# An antibody Fv against an Actinomycetota RNA-binding protein

Our target is an RNA-binding protein from Actinomycetota.

Target sequence: MCEAVVFLNRGGELERIMDDVVELKPEGDKLLLVDVFGEQKLVSARISEVELMDHRVVLSETGEG

Starting antibody Fv: VH: EVQLVESGGSVVQPGRALRLSCAASGITSRDYGLYWVRQAPGKGLEWLGVINLARGDTYYADSVKGRFTISRDNSKNTLYLQMNSLRIEDTAVYYCAKAPVIDPDTGDVDTVWGQGTTVTVSS VL: QSVLTQPRSVSGSPGQSVTISCTGTSSNIGYYNYVSWYQQHPGKAPKFMIYDVSKRPSGVPDRFSGSKSGNTASLIISGLQAEDEADYYCSSLAENYQRVFGGGTQLTVL

In silico complex, binder last:
Amino acid sequence: MCEAVVFLNRGGELERIMDDVVELKPEGDKLLLVDVFGEQKLVSARISEVELMDHRVVLSETGEG
Amino acid sequence: EVQLVESGGSVVQPGRALRLSCAASGITSRDYGLYWVRQAPGKGLEWLGVINLARGDTYYADSVKGRFTISRDNSKNTLYLQMNSLRIEDTAVYYCAKAPVIDPDTGDVDTVWGQGTTVTVSS
Amino acid sequence: QSVLTQPRSVSGSPGQSVTISCTGTSSNIGYYNYVSWYQQHPGKAPKFMIYDVSKRPSGVPDRFSGSKSGNTASLIISGLQAEDEADYYCSSLAENYQRVFGGGTQLTVL
């Protein structure tokens, strides 16, 4: 199983925003998340943690000054 | 703008095979997922499966696994649903639909459904 | 039989509110935050009304809202209008790369 669960950190609180994610890639000033079904989310975030053995990625918002 | 048009629906006998097509236009990336969903007369929606166009991976509903196959042509502008060993309960309108592209910041959701093609399986 | 359970029909008067329930299990609605709601008028393809449990696409009126608690998701339609008369379907991601739908709810506006 190579898919990851992606969380977004909003000021210290984690929100689970996408399951079964197989790609994270830059898209302009955002990240594009793509799941196994090809569903996509464009998020204003940066990668803060990648926990490969736990299949878990944590993002932090970029739009916060 | 992405547009999806299904074709190939017809009346067939049980045990026969049929191939449906989904012609896609306006696709500018291989990142799209394309779904097949059906709706039997007077019944609800049933997800049948998906192909991830960027990766080529396919996934199928348990109810059709082994009988239905999703594939694409070399240009990747046409998706196929090959249906083998058709049964009367496969009678339905068959839709293809694009997986959503969501921008939570703006609320923009890019999703598309075709108009459907009708398959009738009867003796 | 549909994996997710919805009431067969609901009704309401113009201006009132209705709630459509969608009950699944801990391996779909109870686990994933991937609940969607679709509106389908007769002879038309479904229209996407709610994604990720509670979020509205642009252009969907704010009188449509969604929520979930445990294994049950809800679509709430306030300020009913005649055009809301349609079939409504919930959908969720499920384990083992499945996507599942409810059986649909016919909304009548009386």
């Amino acid at each position: 199983m190579c898919e990851a669960v992606v969380f977004l950190n909003r000021g210290g609180e984690l929100e689970r925003i996408m399951d079964d994610v197989v790609e994270l890639k830059p898209e302009g000033d955002k990240l594009l998340l793509v799941d196994v079904f090809g569903e996509q989310k464009l998020v204003s975030a940066r990668i803060s943690e990648v926990e490969l053995m736990d299949h878990r990625v944590v993002l932090s918002e970029t739009g916060e000054g | 703008e992405v547009q999806l048009v299904e074709s190939g629906g017809s009346v067939v006998q049980p045990g026969r095979a049929l191939r449906l097509s989904c012609a896609a236009s306006g696709i500018t990336s291989r990142d799209y997922g394309l779904y097949w969903v059906r709706q039997a007369p007077g019944k609800g929606l049933e997800w049948l499966g998906v192909i991830n166009l960027a990766r080529g991976d396919t996934y199928y509903a348990d109810s059709v696994k082994g009988r239905f196959t999703i594939s694409r042509d070399n240009s990747k502008n046409t998706l196929y649903l090959q249906m083998n060993s058709l049964r009367i309960e496969d009678t339905a309108v068959y839709y293809c639909a694009k997986a959503p592209v969501i921008d939570p910041d703006t609320g923009d959701v890019d999703t598309v459904w075709g108009q459907g093609t009708t398959v009738t399986v009867s003796s | 039989q549909s994996v997710l359970t919805q009431p067969r029909s609901v009704s309401g008067s113009p201006g009132q509110s209705v709630t459509i329930s969608c009950t699944g299990t801990s391996s779909n609605i109870g686990y994933y935050n991937y609940v969607s709601w679709y509106q389908q008028h007769p002879g038309k393809a479904p229209k996407f009304m709610i994604y990720d449990v509670s979020k509205r696409p642009s252009g969907v009126p704010d009188r449509f809202s969604g929520s979930k608690s445990g294994n049950t998701a809800s679509l709430i339609i306030s300020g009913l209008q005649a055009e809301d008369e349609a079939d409504y379907y919930c959908s969720s991601l499920a384990e083992n790369y499945q996507r599942v739908f409810g059986g649909g709810t016919q909304l009548t506006v009386l």

Every structure and binding effect here is predicted by computation, and none is measured in a laboratory.

## The heavy-chain loops

The first step takes heavy Asn52 to Asp and heavy Tyr59 to Arg, numbering sequentially along each chain. Both sit in CDR-H2 beside target Val36: the asparagine hydrogen-bonds to its backbone, and the tyrosine rests against it. Predicted binding is far weaker than for the starting design, which remains our reference. The model finds no reliable placement for this variant, so we cannot trace the loss to either mutation.

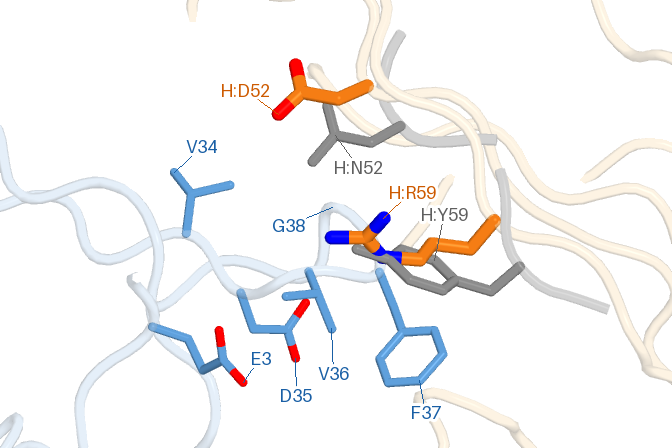
Heavy Asn52 to Asp and Tyr59 to Arg near target Asp35, Val36 and Phe37, with old side chains gray, new ones orange and target residues blue. Here and below, any dashes link polar atoms that lie close in one sampled model; the text follows the consensus of the predictions, so the two can differ.

Next, in CDR-H3, comes heavy Ile102 to Asn. The isoleucine lies against target Lys41 while its backbone pairs with those of target Gln40 and Leu42. This variant is predicted to bind worse. The backbone hydrogen bonds survive but the Lys41 contact goes, suggesting that a nonpolar side chain against the lysine's hydrocarbon stem matters in its own right.

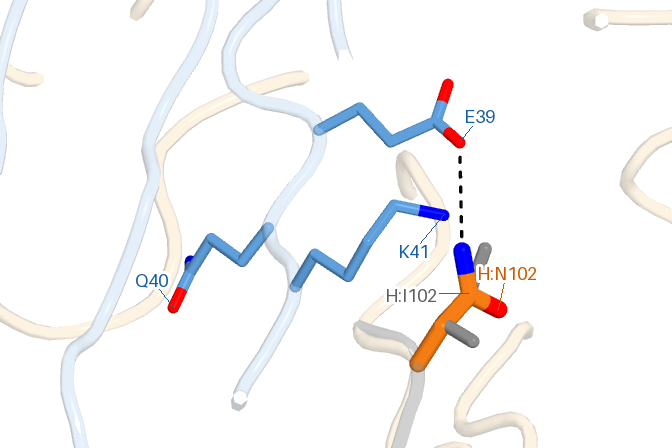
Heavy Ile102 to Asn, with target Glu39, Gln40 and Lys41.

## The light-chain loops

Now consider light Tyr34 to Ser, in CDR-L1. The tyrosine contacts target Met18 and hydrogen-bonds to the backbone of target Asp19. The calculation favors this mutation, and it becomes the reference. Serine only grazes target Glu39, and light Arg99 loses its salt bridge to that residue. But light Asn33 gains a hydrogen bond to the backbone of target Arg16, and heavy Tyr59 replaces heavy Trp47 against target Phe37. Perhaps removing the ring lets the surrounding loops settle more comfortably.

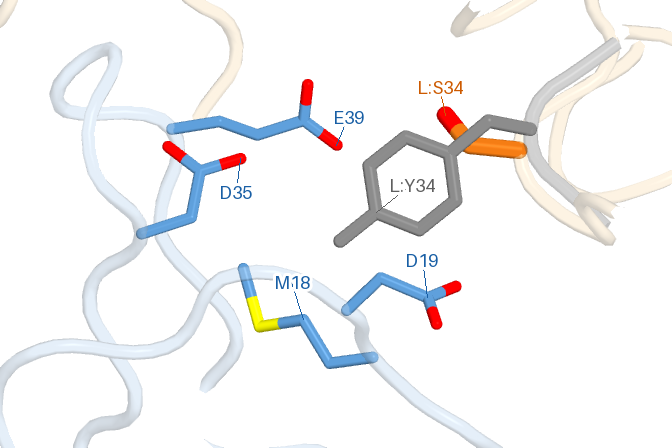
Light Tyr34 to Ser, with target Met18, Asp19 and Glu39.

In CDR-L2, light Asp52 to Asn changes a residue that forms a salt bridge with target Lys41. By the model, the variant is much less likely to bind. There is no trustworthy structure to inspect, but asparagine is nearly the same shape as aspartate, so the missing negative charge is the likely cause.

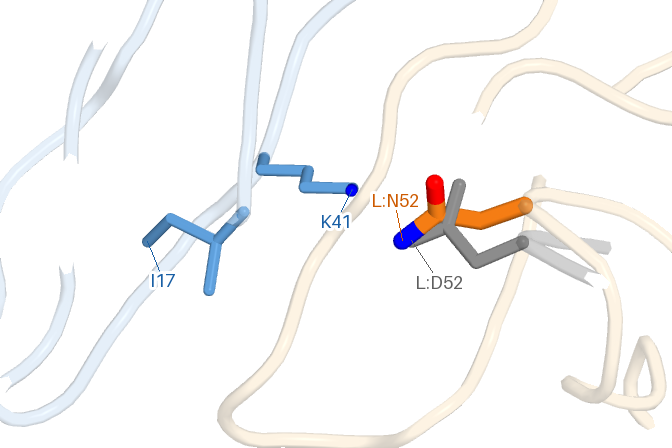
Light Asp52 to Asn, laid onto the reference pose, with target Ile17 and Lys41.

The following step combines light Tyr32 to Leu with light Arg99 to Ser. The tyrosine, in CDR-L1, leans on target Asp19, while the arginine, in CDR-L3, now just brushes target Glu39. The calculation strongly disfavors the pair. Leucine still reaches Asp19, but serine makes no lasting contact, and light Tyr31 and Asn33 both let go of target Arg16. A shifted CDR-L1 or the loss of positive charge near Glu39 could be responsible.

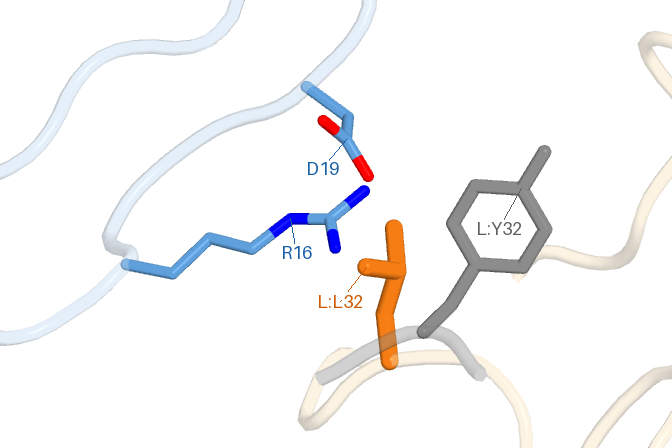
Light Tyr32 to Leu, with target Arg16 and Asp19.

## Around the target's Val36–Phe37 loop

We turn to CDR-H1 and heavy Gly33 to Ala. The glycine has only glancing contact with target Phe37 and Gly38. Predicted binding is much weaker. The new methyl group meets Gly38, and heavy Arg55 gains a salt bridge to target Glu23, but heavy Asn52 loses its hydrogen bonds to the backbone of target Asp35 and Val36. Even a methyl seems enough to nudge this loop out of position.

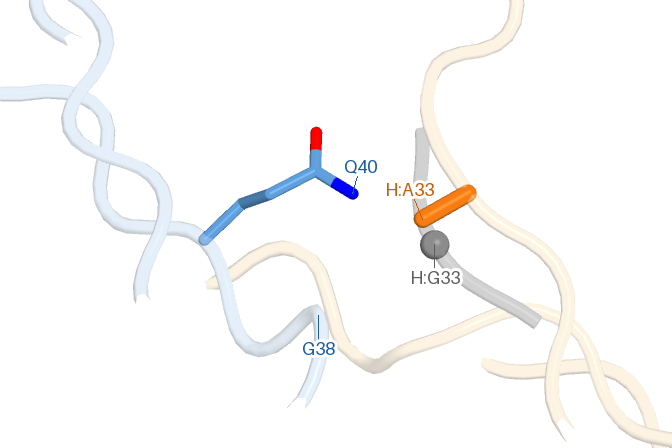
Heavy Gly33 to Ala, with the old binder laid onto the new pose, beside target Gly38 and Gln40.

What about heavy Gly33 to Ser, at that same spot beside target Phe37 and Gly38? It is predicted to bind far worse than the reference. Serine skims target Gly38 and Gln40, the same heavy Asn52 bonds vanish, and the backbone of heavy Asp31 loses its bond to Gln40. Contacts gained elsewhere do not compensate. Since polar and nonpolar replacements fare alike, the problem is probably space or backbone shape.

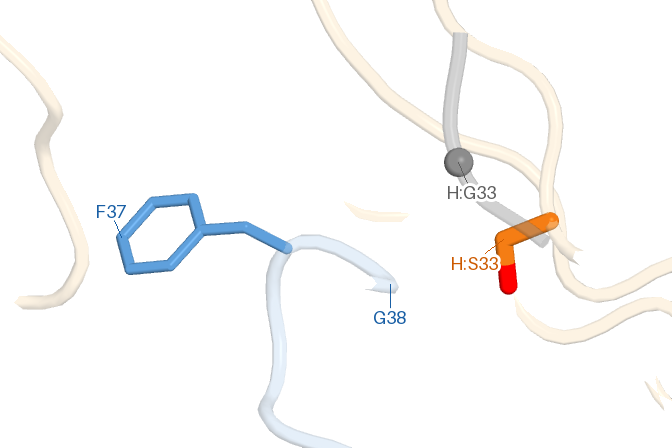
Heavy Gly33 to Ser, with target Phe37 and Gly38.

Another step pairs heavy Tyr59 to Trp with heavy Pro100 to Asp. The tyrosine covers target Val36 and Phe37. The proline, in CDR-H3, sits against target Glu39 and pairs with the backbone of target Gln40. The model makes this variant far less likely to bind and offers no dependable arrangement for it. Aspartate could repel Glu39, and tryptophan could crowd the loop, but we cannot separate those possibilities.

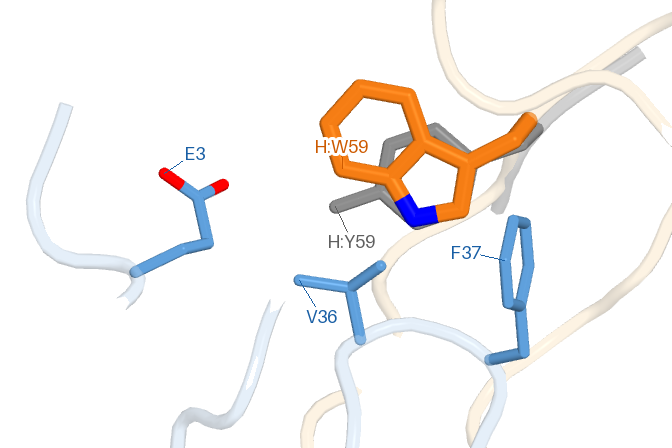
Heavy Tyr59 to Trp, with target Glu3, Val36 and Phe37.

Then we have heavy Gly33 to Glu with heavy Tyr59 to Ser, changing both the glycine near target Gly38 and the ring over target Val36 and Phe37. The combination is heavily disfavored by the calculation. Its geometry is too uncertain to read. The result fits a lack of room at heavy position 33, though losing the ring may also contribute.

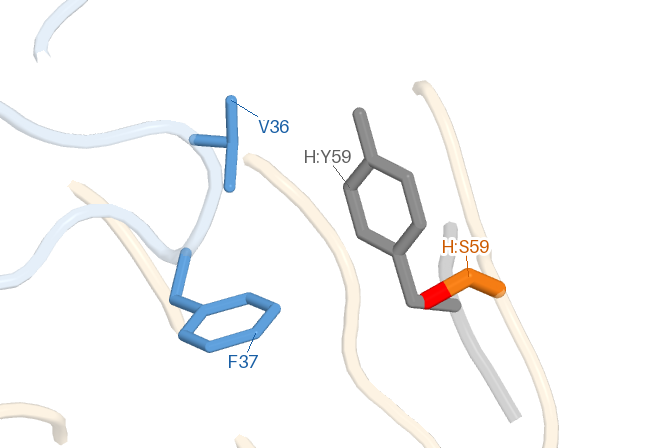
Heavy Tyr59 to Ser, laid onto the reference pose, with target Val36 and Phe37.

At the base of CDR-H3, heavy Ala99 to Leu enlarges a side chain that touches target Glu39. Here predicted binding is weaker. Leucine keeps that contact and also reaches target Phe37, while the backbone of light Tyr31 loses its hydrogen bond to target Arg16. The extra bulk may shift the target enough to cost more than it adds.

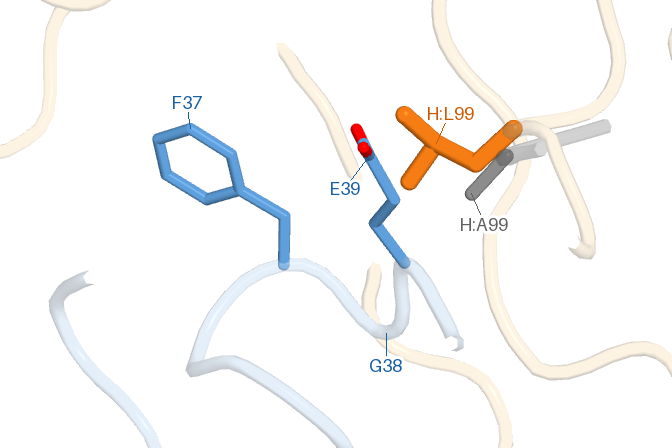
Heavy Ala99 to Leu, with target Phe37, Gly38 and Glu39.

## CDR-L1 and CDR-L3

Our reference still carries only light Tyr34 to Ser. From there, light Ser34 to Leu arrives with light Tyr97 to Asn. The serine scarcely meets target Glu39, whereas the tyrosine spreads across target Met1, Glu3, Asp20, Val36 and Phe37 and hydrogen-bonds to Glu3. This design is predicted to bind much worse.

Leucine finds target Lys41, and asparagine keeps Phe37 while bonding to target Asp35 and the backbone of target Asp19. However, most of the tyrosine's footprint disappears, along with CDR-L1's hydrogen bonds to target Arg16 and the salt bridge from heavy Asp31 to target Lys25. Those losses plausibly outweigh the gains.

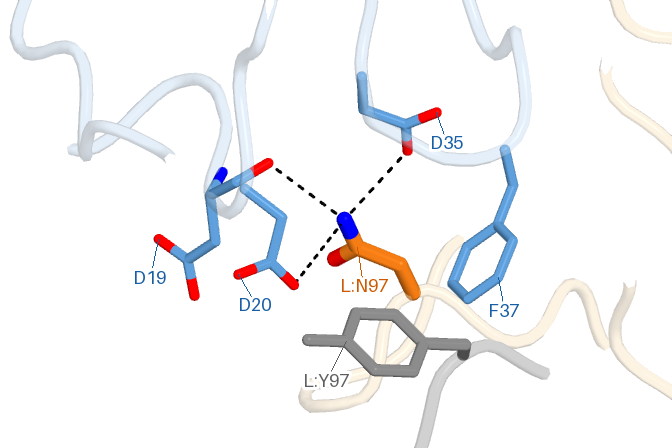
Light Tyr97 to Asn, with the old binder laid onto the new pose, near target Asp19, Asp35 and Phe37.

Light Tyr97 to Gly alters that same residue alone, where it spans the target's N-terminus and Val36–Phe37 loop. Binding is far less likely, by the model, and no convincing complex emerges. The ring's broad contact probably matters, although glycine may also loosen CDR-L3.

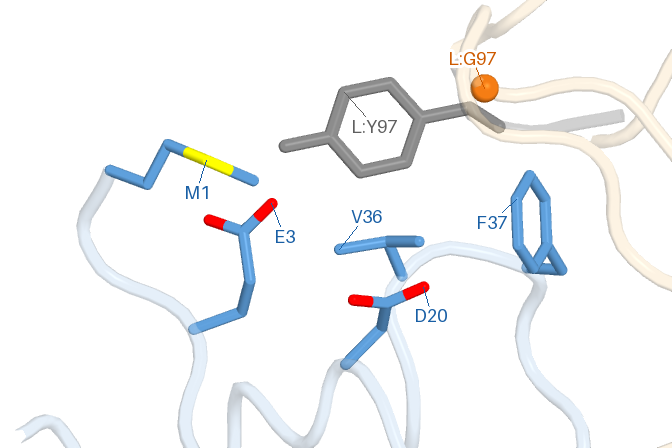
Light Tyr97 to Gly, with target Met1, Glu3, Asp20, Val36 and Phe37.

Now take light Asn33 to Leu together with light Leu93 to Phe. The asparagine hydrogen-bonds to the backbone of target Arg16, and Leu93 rests on target Phe37. Predicted binding is stronger, so both mutations enter the reference. Light Leu33 lies against target Ile17 and bonds through its backbone to target Asp19, while light Phe93 touches target Asp35 and Phe37. Heavy Asn52 also gains contact with target Phe37 and Gly38. Improved nonpolar packing is a reasonable explanation, with the credit belonging to the pair.

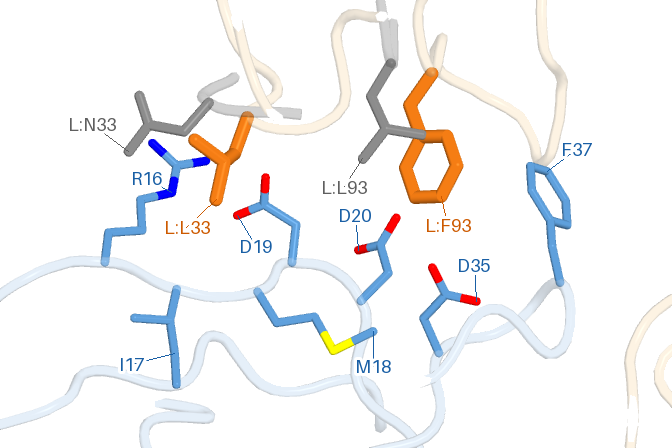
Light Asn33 to Leu and Leu93 to Phe, with target Arg16, Ile17, Asp19, Asp35 and Phe37.

## CDR-H2 and CDR-H3

On this reference, heavy Asn52 to Asp appears by itself. The asparagine bonds to the backbone of target Asp35 and Val36 and nestles against target Val36, Phe37 and Gly38. The calculation disfavors the mutation. Aspartate holds no stable contact, and heavy Tyr59 slips off Phe37. An amide can donate hydrogen bonds to backbone carbonyls and a carboxylate cannot, which probably explains the difference.

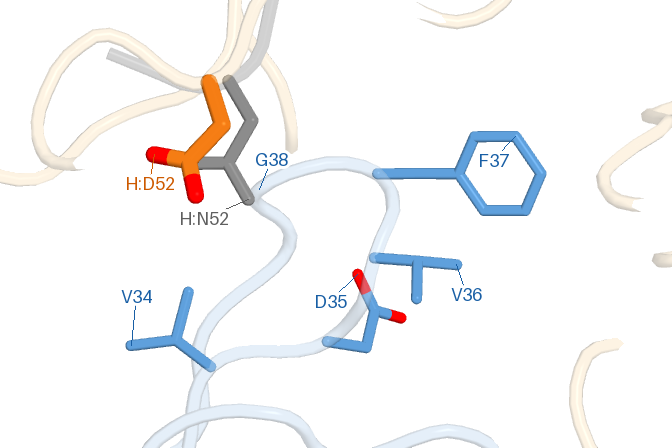
Heavy Asn52 to Asp, with target Asp35, Val36, Phe37 and Gly38.

Nearby, heavy Tyr59 to Ala shortens the side chain lying over target Val36 and Phe37. The variant is predicted to bind far worse. Alanine no longer engages the target, and heavy Asn52 loses its bonds to the target backbone. The ring appears both to cover the hydrophobic loop and to position it for its neighbor.

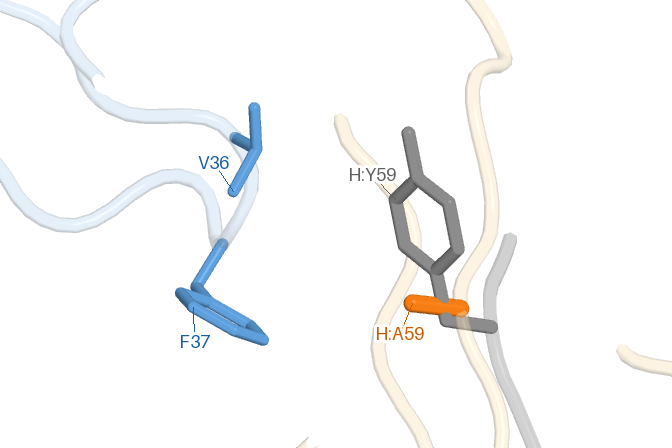
Heavy Tyr59 to Ala, with target Val36 and Phe37.

In CDR-H3, heavy Pro104 to Ile replaces a residue that contacts target Val43. By the model, this design is more likely to bind, and it becomes the reference. Isoleucine touches target Ile17, Lys41 and Val43, and its backbone hydrogen-bonds to that of target Leu42. Heavy Asp103 now meets Leu42, and heavy Asp105 regains a salt bridge to target Lys30, though heavy Asn52 and light Phe93 give up some packing. Proline lacks a backbone NH, so the mutation likely extends the strand pairing as well as burying more nonpolar surface.

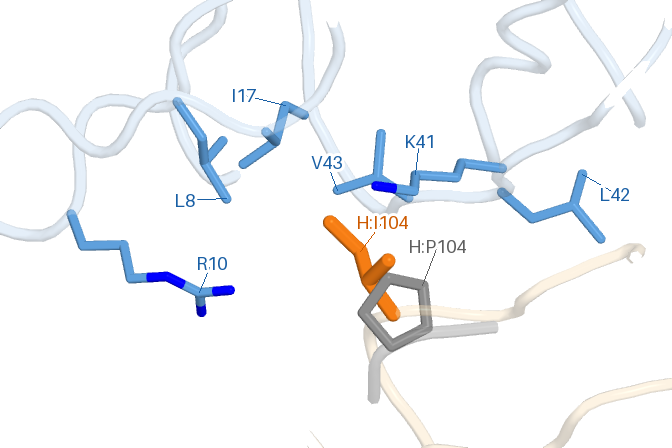
Heavy Pro104 to Ile, with target Ile17, Lys41, Leu42 and Val43.

## The whole interface

The best design overall carries heavy Pro104 to Ile, light Asn33 to Leu, light Tyr34 to Ser and light Leu93 to Phe. Its predicted binding is far stronger than the starting design's, and its interface is modelled with confidence.

Final sequence: VH: EVQLVESGGSVVQPGRALRLSCAASGITSRDYGLYWVRQAPGKGLEWLGVINLARGDTYYADSVKGRFTISRDNSKNTLYLQMNSLRIEDTAVYYCAKAPVIDIDTGDVDTVWGQGTTVTVSS VL: QSVLTQPRSVSGSPGQSVTISCTGTSSNIGYYLSVSWYQQHPGKAPKFMIYDVSKRPSGVPDRFSGSKSGNTASLIISGLQAEDEADYYCSSFAENYQRVFGGGTQLTVL

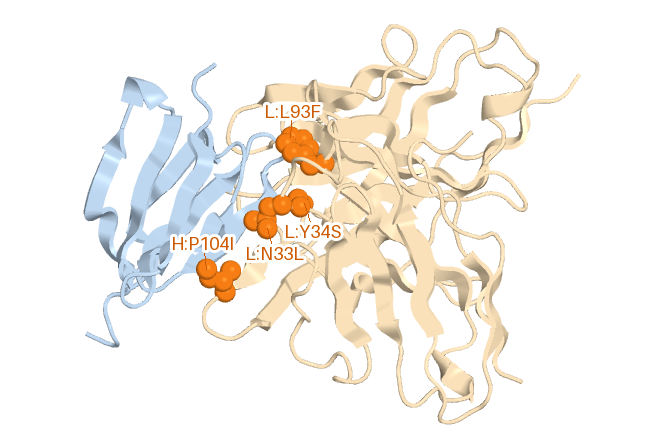
The final complex, with the target pale blue, the binder pale orange and side chains that differ from the start as orange spheres.

So what does this target want? Around its Val36–Phe37 loop, the predictions favor an aromatic enclosure that includes heavy Tyr59 and light Tyr97, with light Phe93 favored in company with light Leu33. They also favor a hydrogen-bond donor at heavy Asn52, glycine at heavy position 33 and a small side chain at heavy Ala99.

Along the target strand from Glu39 to Val43, they favor backbone pairing with CDR-H3, supported by nonpolar heavy Ile102 and Ile104. Complementary charges flank that strand: light Asp52 meets target Lys41, light Arg99 meets target Glu39, and heavy Asp103 and Asp105 meet target Lys30. Of these, only light Asp52 is tested alone. In CDR-L1, a small serine is preferred to tyrosine at light position 34.

The predictions argue against adding bulk at heavy positions 33 and 99, stripping the rings from heavy Tyr59 or light Tyr97, and making heavy Ile102 polar. They also warn against treating Asn and Asp as interchangeable: keep the amide where the heavy chain faces the target's backbone, and the acid where the light chain faces its lysine.